How can a small helical protein hold on to a surface that mixes greasy side chains, charged arginines and exposed backbone? That is the problem posed by this site on an archaeal protein containing the initiation factor eIF2 gamma C-terminal domain. Covering nonpolar atoms usually pays, but a polar group stripped of its water needs a new partner.

Target sequence: MIGGSIVSGSFNVGDKVCVAPGRKIVQGKKVSWEPINTKIISLKGGGNDLESMHAGGLCGMATPLDPSITKADELSGQVVAREGELPPIWDEVELELTLLKEMVTGGGGSADPVRPLQPNEMLMVNAATATSVGVVSFVKGTNATLTLRLPICASKGGRITLSRRIGARWRLIGYATIM

Starting minibinder: MSLFQRYVATGSLRDYDEAMEYYVDEVGKDVSVLAELGEQARASRKSRAYRFLLFLAMRVVPKGGLSDAQRRELLRILQQVMDDMQDVAEALNQ

A model of the two together, with the target as the first chain:
């Protein structure tokens, strides 16, 4: 059973679909992600079985995938699209940044200025459909490139939020647009 | 069911857009609305609920029109949202 977001159109039982970023592949110490091509065996919306579902609906769907491949955490946060309709998959994103002026760093509502991104800084990245972590590989002015640990499936022009680790907690510092 | 609750339940991008348009305006008028949504997100335990609140705040803050007190209250609420997200993520990974 795969839970995810429907990107576009409507889906019927029997349709061929692509799931991204797909399955996690561990080869020794290397981790990579491979999109999954499959078809819909059943659909569930709000706990009920369905024959079809339109774009924008949350669905759980059953596929003929090997159970060992579909372990829950490996497929959570997936985007499902018809064959050929999947937004790009990014393991590295080029961003136009919009940072907040300040962030809350202590109790009582105190705030510190948001400093610029630094090379090699680790940031939490939230897309509408998934959470990832990225390392800044390049930054100049309002432009940055992040290398992502979990690839995200998103369109150019899409937004992500950025959060910085302060102590034991993540603090929201702004958002960015995928270029 | 509220627009927020519908989005949290469905995950649909149409419900996202509708809820976002509505709540940007509502939180801009009254930042405590964000706190109410935060409590609903916590009850749902769904990551999309928390992510929605982050994006909502990133629409409201740049608009301006908030007093310093209102802006600081909004930021305090956002920090609680971030803390809740981290706690949920850790529970799911155990």
């Amino acid at each position: 059973m795969i839970g995810g977001s429907i990107v576009s159109g409507s889906f019927n039982v029997g349709d061929k679909v692509c799931v991204a970023p797909g399955r996690k592949i561990v080869q020794g110490k290397k981790v990579s992600w491979e999109p999954i091509n499959t078809k819909i065996i059943s659909l569930k919306g709000g706990g009920n079985d369905l024959e079809s579902m339109h774009a924008g609906g949350l669905c759980g769907m059953a596929t003929p995938l090997d159970p060992s491949i579909t372990k829950a955490d490996e497929l959570s946060g997936q985007v499902v699209a018809r064959e050929g309709e999947l937004p790009p998959i990014w393991d590295e994103v080029e961003l136009e940044l919009t940072l907040l002026k300040e962030m809350v760093t202590g109790g009582g509502g105190s705030a510190d200025p948001v400093r610029p991104l630094q090379p090699n800084e680790m940031l939490m990245v939230n897309a509408a459909t998934a959470t990832s972590v990225g390392v800044v590989s390049f930054v100049k002015g309002t432009n940055a490139t992040l290398t992502l640990r979990l690839p995200i499936c998103a369109s150019k022009g899409g937004r992500i939020t950025l959060s910085r680790r302060i102590g034991a907690r993540w603090r929201l510092i702004g958002y960015a647009t995928i270029m | 069911m509220s627009l927020f609750q519908r989005y949290v339940a469905t995950g649909s991008l149409r419900d996202y857009d509708e809820a976002m348009e509505y709540y940007v305006d509502e939180v801009g008028k009254d930042v405590s609305v964000l706190a109410e949504l935060g409590e609903q997100a916590r009850a749902s335990r769904k990551s999309r609920a928390y992510r929605f609140l982050l994006f909502l705040a990133m629409r409201v803050v740049p608009k301006g029109g908030l007093s310093d007190a209102q802006r600081r209250e909004l930021l305090r609420i956002l920090q609680q949202v971030m803390d809740d997200m981290q706690d949920v993520a850790e529970a799911l990974n155990q």

All structures and binding changes here are computed predictions, not measurements. Every substitution is in the binder, and each round is built on and compared with the baseline, the best design so far.

## Round 1: positions 9 and 82

Q: Binder Ala9 grazes target Leu58, and binder Met82 rests against target Met124 and Trp170. What happens if we change alanine 9 to arginine and methionine 82 to alanine?

A: Computed binding goes down, and no reliable arrangement of the complex emerges. Alanine probably leaves a nonpolar patch uncovered, although the new arginine may share the blame. The starting design remains the baseline.

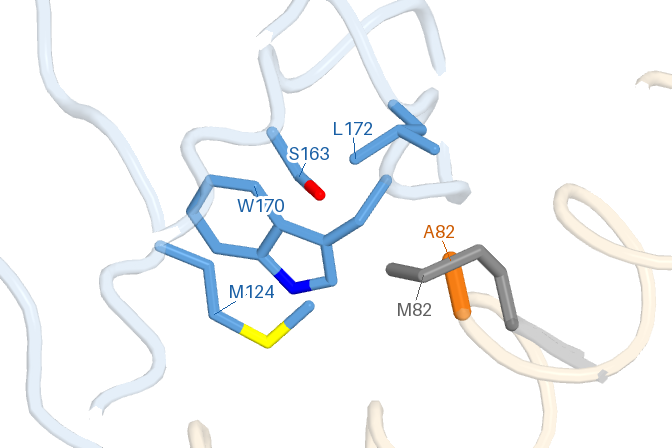
Methionine 82 to alanine, with the old side chain gray, the new one orange, and target Met124, Trp170 and Leu172 blue. The close-ups each come from a single predicted structure, whose polar contacts are dashed; only those that persist from model to model count as bonds in the text.

## Round 2: positions 82 and 86

Q: Binder Gln86, a helical turn beyond Met82, also touches target Trp170 and hydrogen-bonds to the backbone of target Ala168. What about methionine 82 to leucine with glutamine 86 to glutamate?

A: The pair is predicted to strengthen binding greatly and becomes the baseline. Leu82 lies against target Trp170, Arg171 and Leu172, while Glu86 finds no lasting partner. The fit of the branched leucine is the likelier cause, but neither substitution is tested alone.

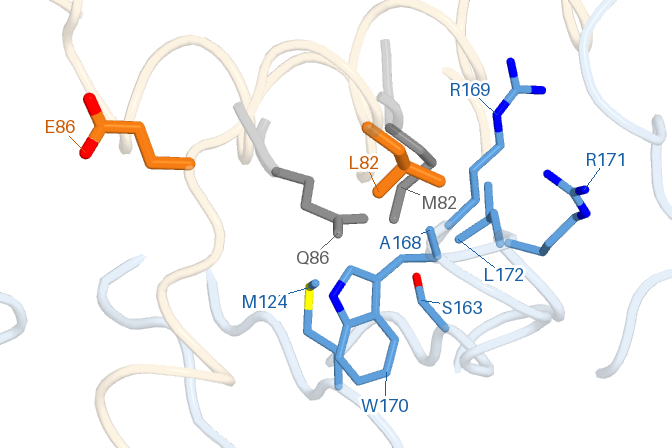
Methionine 82 to leucine and glutamine 86 to glutamate, with target Met124, Ala168, Trp170, Arg171 and Leu172.

## Round 3: position 47

Q: Binder Ser47 has no regular contact with the target. Does changing serine 47 to leucine matter?

A: It scores below the baseline and is dropped. The leucine finds no partner either, and binder Arg51 loses hydrogen bonds to the backbone of target Ala127 and Thr129, so the cost may be indirect.

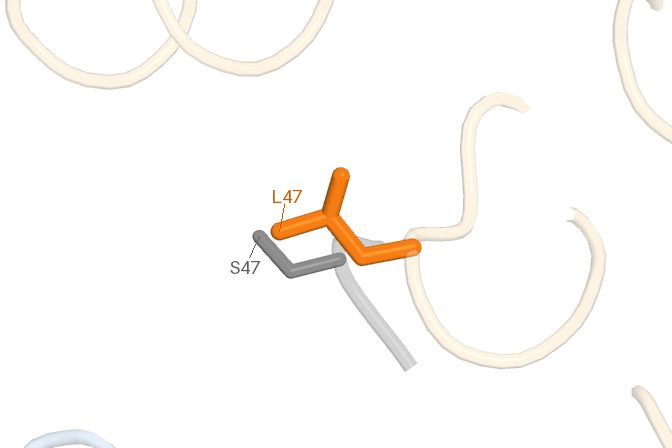
Serine 47 to leucine, with no target residue near enough to draw.

## Round 4: positions 54 and 71

Q: Binder Leu54 leans on target Asn126, and binder Arg71 forms a salt bridge with target Glu102. What follows from leucine 54 to glutamine and arginine 71 to glutamate?

A: They are expected to reduce affinity sharply, so the baseline stands. Gln54 hydrogen-bonds to target Asn126 and Thr161, and the salt bridge disappears. The new bonds may not repay the cost of taking an amide out of water, though the two effects cannot be separated here.

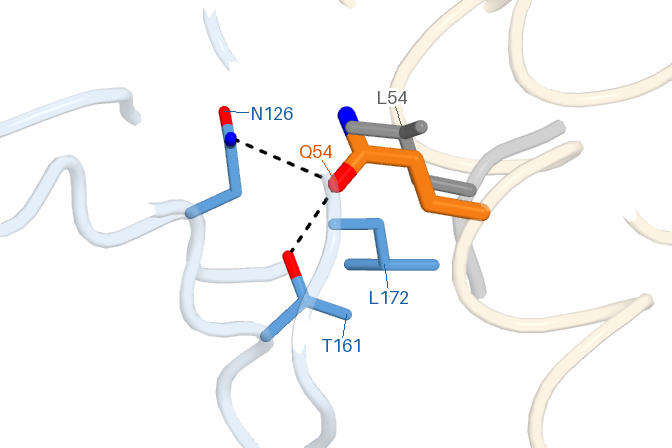
Leucine 54 to glutamine beside target Asn126, Thr161 and Leu172.

## Round 5: position 87

Q: Binder Asp87 has no stable partner on the target. How does aspartate 87 to leucine fare?

A: It is predicted to weaken binding and is set aside. Leu87 gains no contact, and binder Arg71 loses its bridge to target Glu102. Removing a negative charge near an arginine-rich surface may sacrifice longer-range attraction.

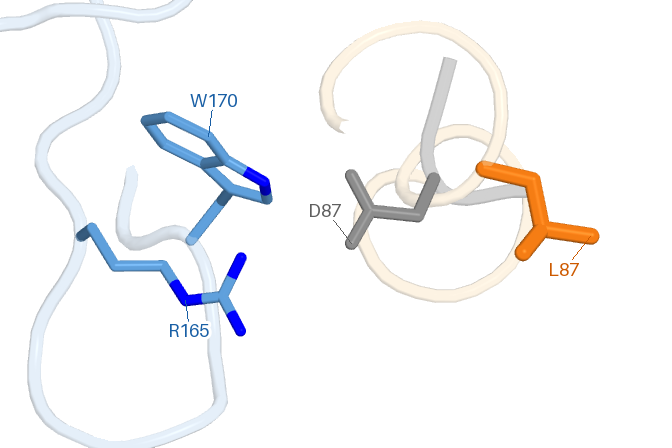
Aspartate 87 to leucine, with target Arg165 and Trp170.

## Round 6: position 13

Q: Binder Leu13 touches target Thr129 and shares a backbone hydrogen bond with target Ile6. What if we shorten leucine 13 to valine?

A: Computed binding is about the same, and the baseline keeps leucine. Valine touches target Val7 instead and preserves the backbone bond, which may matter more than the exact side chain.

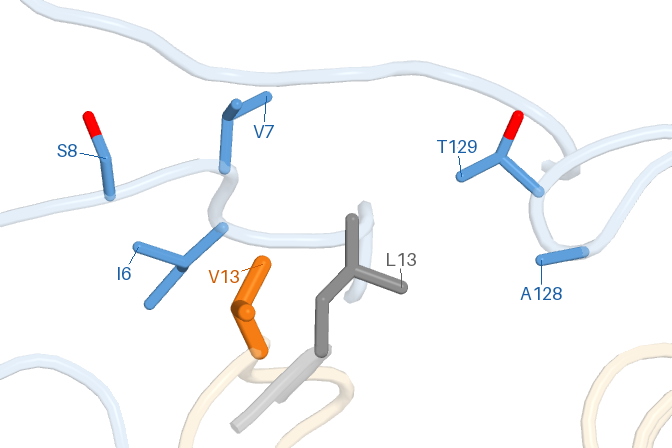
Leucine 13 to valine near target Ile6, Val7 and Thr129.

## Round 7: positions 47, 62, 86 and 89

Q: In the binder, Ser47 and Glu86 lack steady partners, Pro62 skims target Tyr175, and Ala89 meets target Trp170. What comes of serine 47 to leucine, proline 62 to glutamate, glutamate 86 to glutamine and alanine 89 to methionine?

A: The set is predicted to be advantageous, and all four enter the baseline. Leu47 now reaches target Leu75, while Glu62 forms a salt bridge with target Arg159 and a hydrogen bond with target Tyr175. The restored Gln86 bonds to the backbone of target Ala168 and Trp170, and Met89 covers target Met124 and Thr131.

Each side chain seems matched to its surroundings, but none can claim the gain alone. Leu47 by itself scores below the baseline in round 3, so either its setting has changed or the others outweigh it.

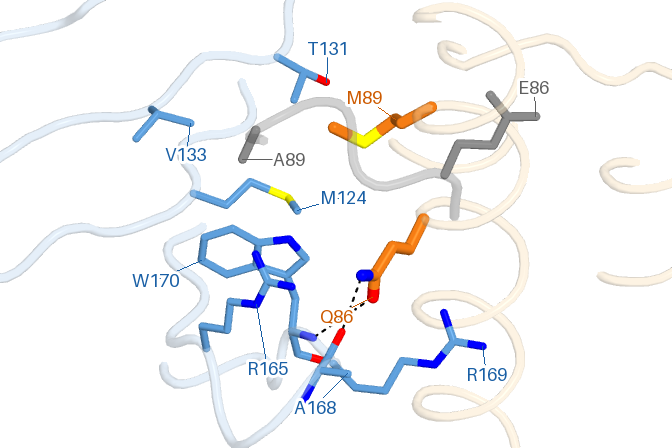
Glutamate 86 to glutamine and alanine 89 to methionine, with target Met124, Thr131, Ala168 and Trp170.

## Round 8: positions 12, 46, 86 and 89

Q: Binder Gln86 and Met89 hold the contacts just described, Ser12 brushes target Ile6, Ala55 and Gly56, and binder Lys46 pairs with target Glu74. What about serine 12 to glutamine, lysine 46 to leucine, glutamine 86 to asparagine and methionine 89 to phenylalanine?

A: This variant scores far below the baseline and is discarded. The binder sits differently, with Gln12 and Leu46 disengaged, Asn86 against target Met124, and Phe89 against target Thr131. Losing the salt bridge and glutamine's reach to the target backbone plausibly contributes.

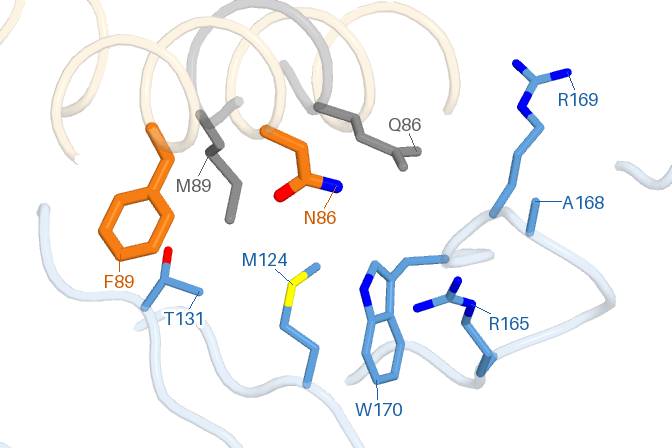
Glutamine 86 to asparagine and methionine 89 to phenylalanine, with target Met124, Thr131, Ala168 and Trp170.

## Round 9: positions 14, 54, 71 and 88

Q: Binder Arg14, Leu54 and Arg71 engage target His54, Asn126 and Glu102 respectively, while binder Val88 has no partner. Where do arginine 14 to alanine, leucine 54 to lysine, arginine 71 to glutamate and valine 88 to leucine lead?

A: Computed binding falls steeply, and none is kept. In a different orientation, Lys54 hydrogen-bonds to target Ala127, Ala130 and Thr131, and Glu71 pairs with target Arg159. Ala14 and Leu88 make no lasting contact. A charge at position 54 may be hard to accommodate where leucine sat.

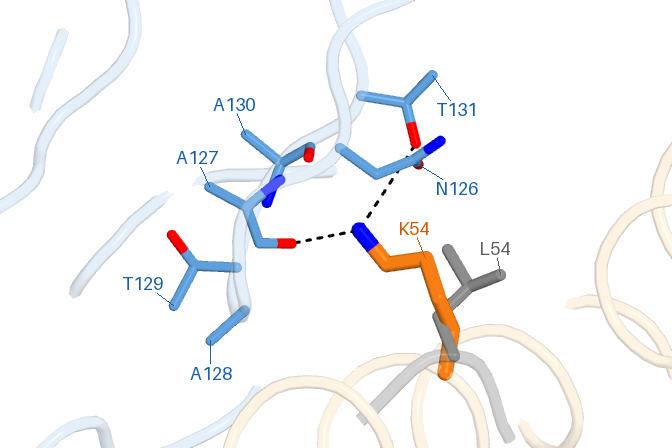
Leucine 54 to lysine near target Asn126 through Thr131, with the old binder overlaid on the new pose.

## Round 10: position 48

Q: Binder Arg48 only grazes target Gly3. What does arginine 48 to asparagine do?

A: It is predicted to be tolerated, leaving the baseline unchanged. Asn48 makes similarly faint contact with target Leu58, suggesting that little depends on this side chain.

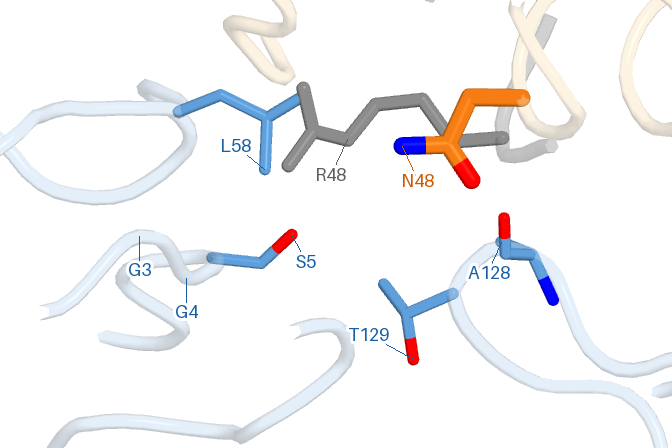
Arginine 48 to asparagine, with target Gly3, Gly4, Ser5 and Leu58.

## Round 11: positions 11, 14, 55 and 79

Q: Binder Gly11 skims target Ser5 and Ile6, and binder Arg14 and Gln79 meet target His54 and Arg171 respectively. Binder Phe55 covers target Asn126, Ala127 and Arg159 through Thr161. What about glycine 11 to alanine, arginine 14 to tryptophan, phenylalanine 55 to tyrosine and glutamine 79 to tyrosine?

A: Together they are predicted to be severely damaging, and the baseline holds. The binder cannot be placed with confidence, so contacts offer no explanation. Every replacement is larger, making crowding one possibility.

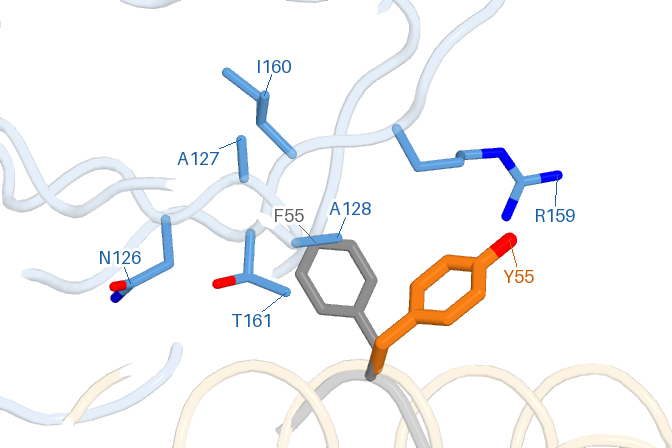
Phenylalanine 55 to tyrosine near target Asn126, Arg159 and Thr161, with the variant overlaid on the earlier pose.

## Round 12: positions 51 and 71

Q: Binder Arg51 lies along target Asn126, Thr129 and Ala130 and hydrogen-bonds to target Thr131, while binder Arg71 bridges to target Glu102. What happens with arginine 51 to aspartate and arginine 71 to isoleucine?

A: The pair is expected to reduce affinity greatly and is not kept. No dependable complex emerges. A short acid probably cannot replace the reach and hydrogen-bond donors of Arg51, though its effect is not isolated.

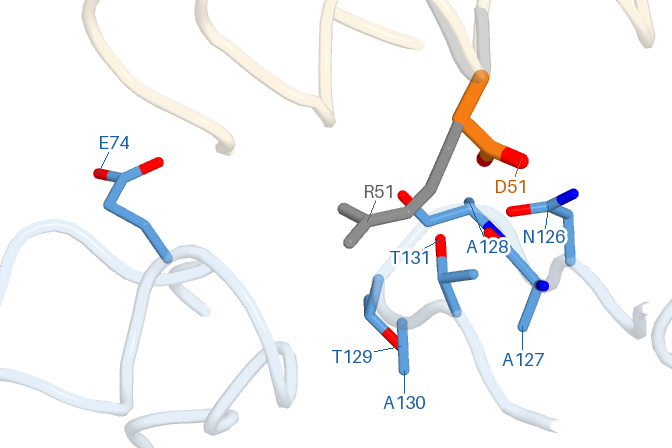
Arginine 51 to aspartate near target Glu74 and Asn126 through Thr131, with the variant overlaid on the earlier pose.

## Round 13: positions 10, 51, 54 and 87

Q: Binder Arg51 and Leu54 both touch target Asn126, binder Thr10 meets target Gly57, and binder Asp87 now pairs with target Arg169. How do threonine 10 to tyrosine, arginine 51 to glutamine, leucine 54 to glutamate and aspartate 87 to glutamate fare?

A: The variant scores far below the baseline and is dropped. Tyr10 touches target Leu58, Gln51 keeps the bond to target Thr131 but covers less of the loop, and Glu87 loses the salt bridge. Glu54 hydrogen-bonds to target Asn126 and Thr161, yet, as with glutamine and lysine there, shedding water may cost more than the bonds return.

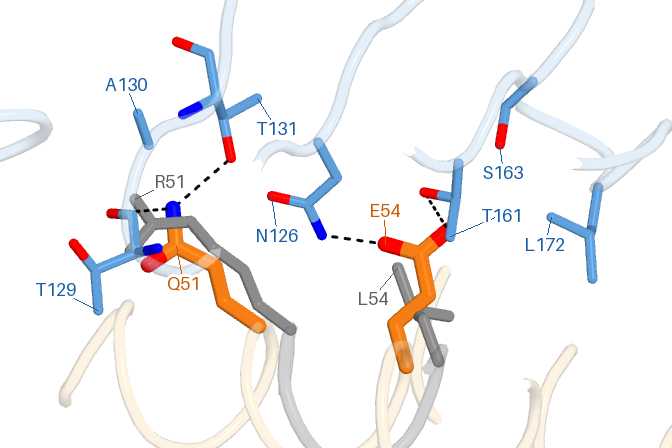
Arginine 51 to glutamine and leucine 54 to glutamate, with target Asn126, Thr129, Thr131 and Thr161.

## Round 14: position 55

Q: The ring of binder Phe55 spans target Asn126, Ala127, Arg159, Ile160 and Thr161. What does phenylalanine 55 to asparagine do?

A: Computed binding goes up, and this becomes the baseline. Asn55 hydrogen-bonds to the backbone of target Asn126 and still touches target Thr161, while binder Leu13 settles against target Ser5, Val7 and Thr129. This fairly polar patch seems to prefer a polar partner to an aromatic cover.

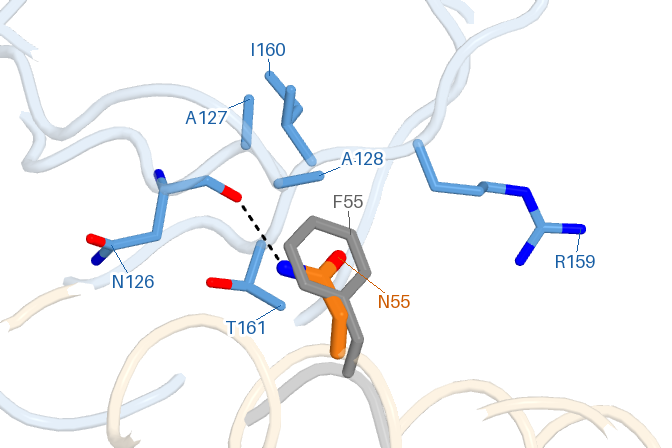
Phenylalanine 55 to asparagine beside target Asn126, Ala127, Arg159 and Thr161.

## Round 15: positions 71 and 85

Q: Binder Arg71 pairs with target Glu102, and binder Met85 rests on target Thr131. What about arginine 71 to glutamate with methionine 85 to histidine?

A: The variant scores about level with the baseline, which stays. His85 hydrogen-bonds to target Asn126 and Thr131. Glu71 has no partner, but binder Arg72 takes over the bridge to target Glu102. Arg71 thus looks replaceable, which points suspicion toward position 54 in round 4.

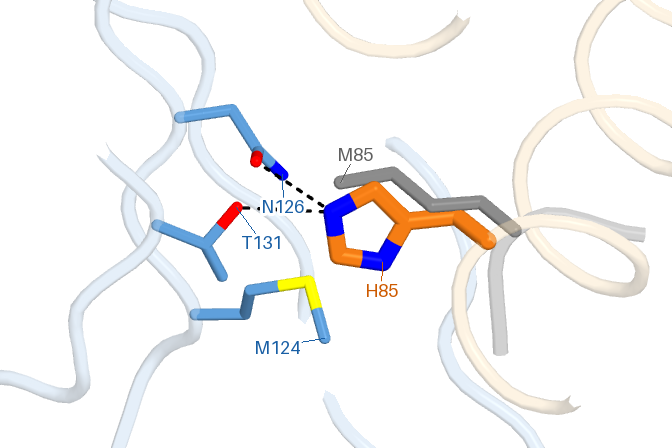
Methionine 85 to histidine, with target Met124, Asn126 and Thr131.

## Round 16: positions 55, 71, 83 and 84

Q: Binder Asn55, Arg71 and Asp83 bond to target Asn126, Glu102 and Arg169 respectively, while binder Asp84 has no partner. What follows from asparagine 55 to glutamate, arginine 71 to methionine, aspartate 83 to glutamate and aspartate 84 to glutamate?

A: Predicted binding hardly moves, and the baseline is retained. Glu55 forms a salt bridge with target Arg159, Glu83 touches target Arg169 without bridging, and Met71 and Glu84 make no steady contact. Gains and losses may cancel.

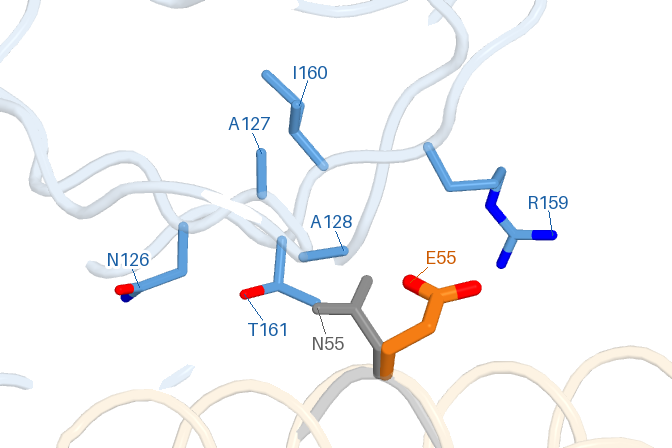
Asparagine 55 to glutamate near target Asn126, Arg159 and Thr161.

## Round 17: position 7

Q: Binder Tyr7 makes only glancing contact with target Ala128. What happens on changing tyrosine 7 to asparagine?

A: It is predicted to weaken binding and is not adopted. The binder shifts, Asn7 brushes target Gly4 and Ser5, and binder Gly11 and Leu13 lose their backbone bonds to target Ile6. The tyrosine may help hold that stretch of binder in position.

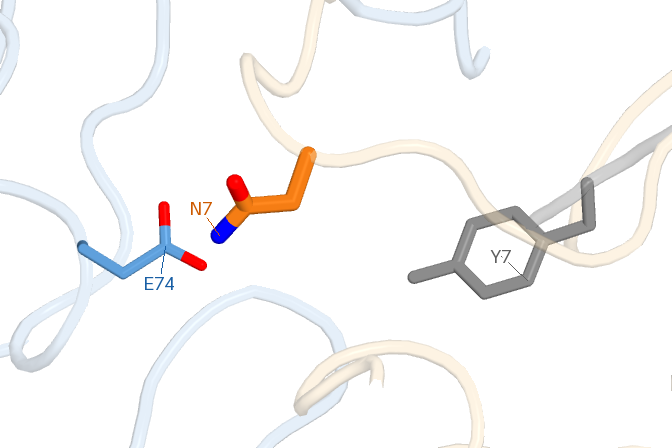
Tyrosine 7 to asparagine, with target Glu74 and the old binder overlaid on the new pose.

## What the target wants

The best design is that of round 14, which scores far above the start. It carries Leu47, Asn55, Glu62, Leu82 and Met89, with Gln86 restored.

Final sequence: MSLFQRYVATGSLRDYDEAMEYYVDEVGKDVSVLAELGEQARASRKLRAYRFLLNLAMRVVEKGGLSDAQRRELLRILQQVLDDMQDVMEALNQ

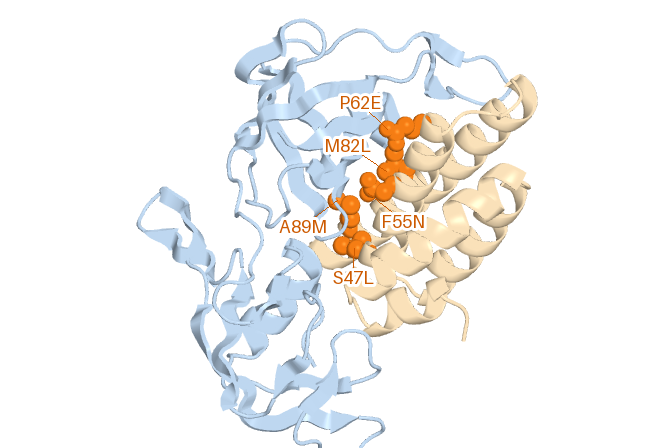
The final complex, with the target pale blue, the binder pale orange, and side chains that differ from the start as orange spheres.

The predictions favor a nonpolar center: binder Leu54 against target Asn126 and Thr161, binder Met58 and Leu82 around target Leu172, and binder Met89 over target Met124. Around it they favor hydrogen bonds to exposed target backbone, from the binder's long Arg51, small polar Asn55 and Gln86 amide, and from its own backbone at positions 11 and 13. Binder acids complete the pattern, with Glu62 facing target Arg159, and Asp83 and Asp87 facing target Arg169.

They disfavor polar or charged residues at binder position 54, shorter side chains at 51 and alanine at 82, although that evidence comes from combined substitutions. Binder positions 13, 48 and 71 appear more forgiving. Sparse contact is no guarantee of freedom, however, since replacing binder Tyr7 with asparagine or Asp87 with leucine is enough to lower computed binding.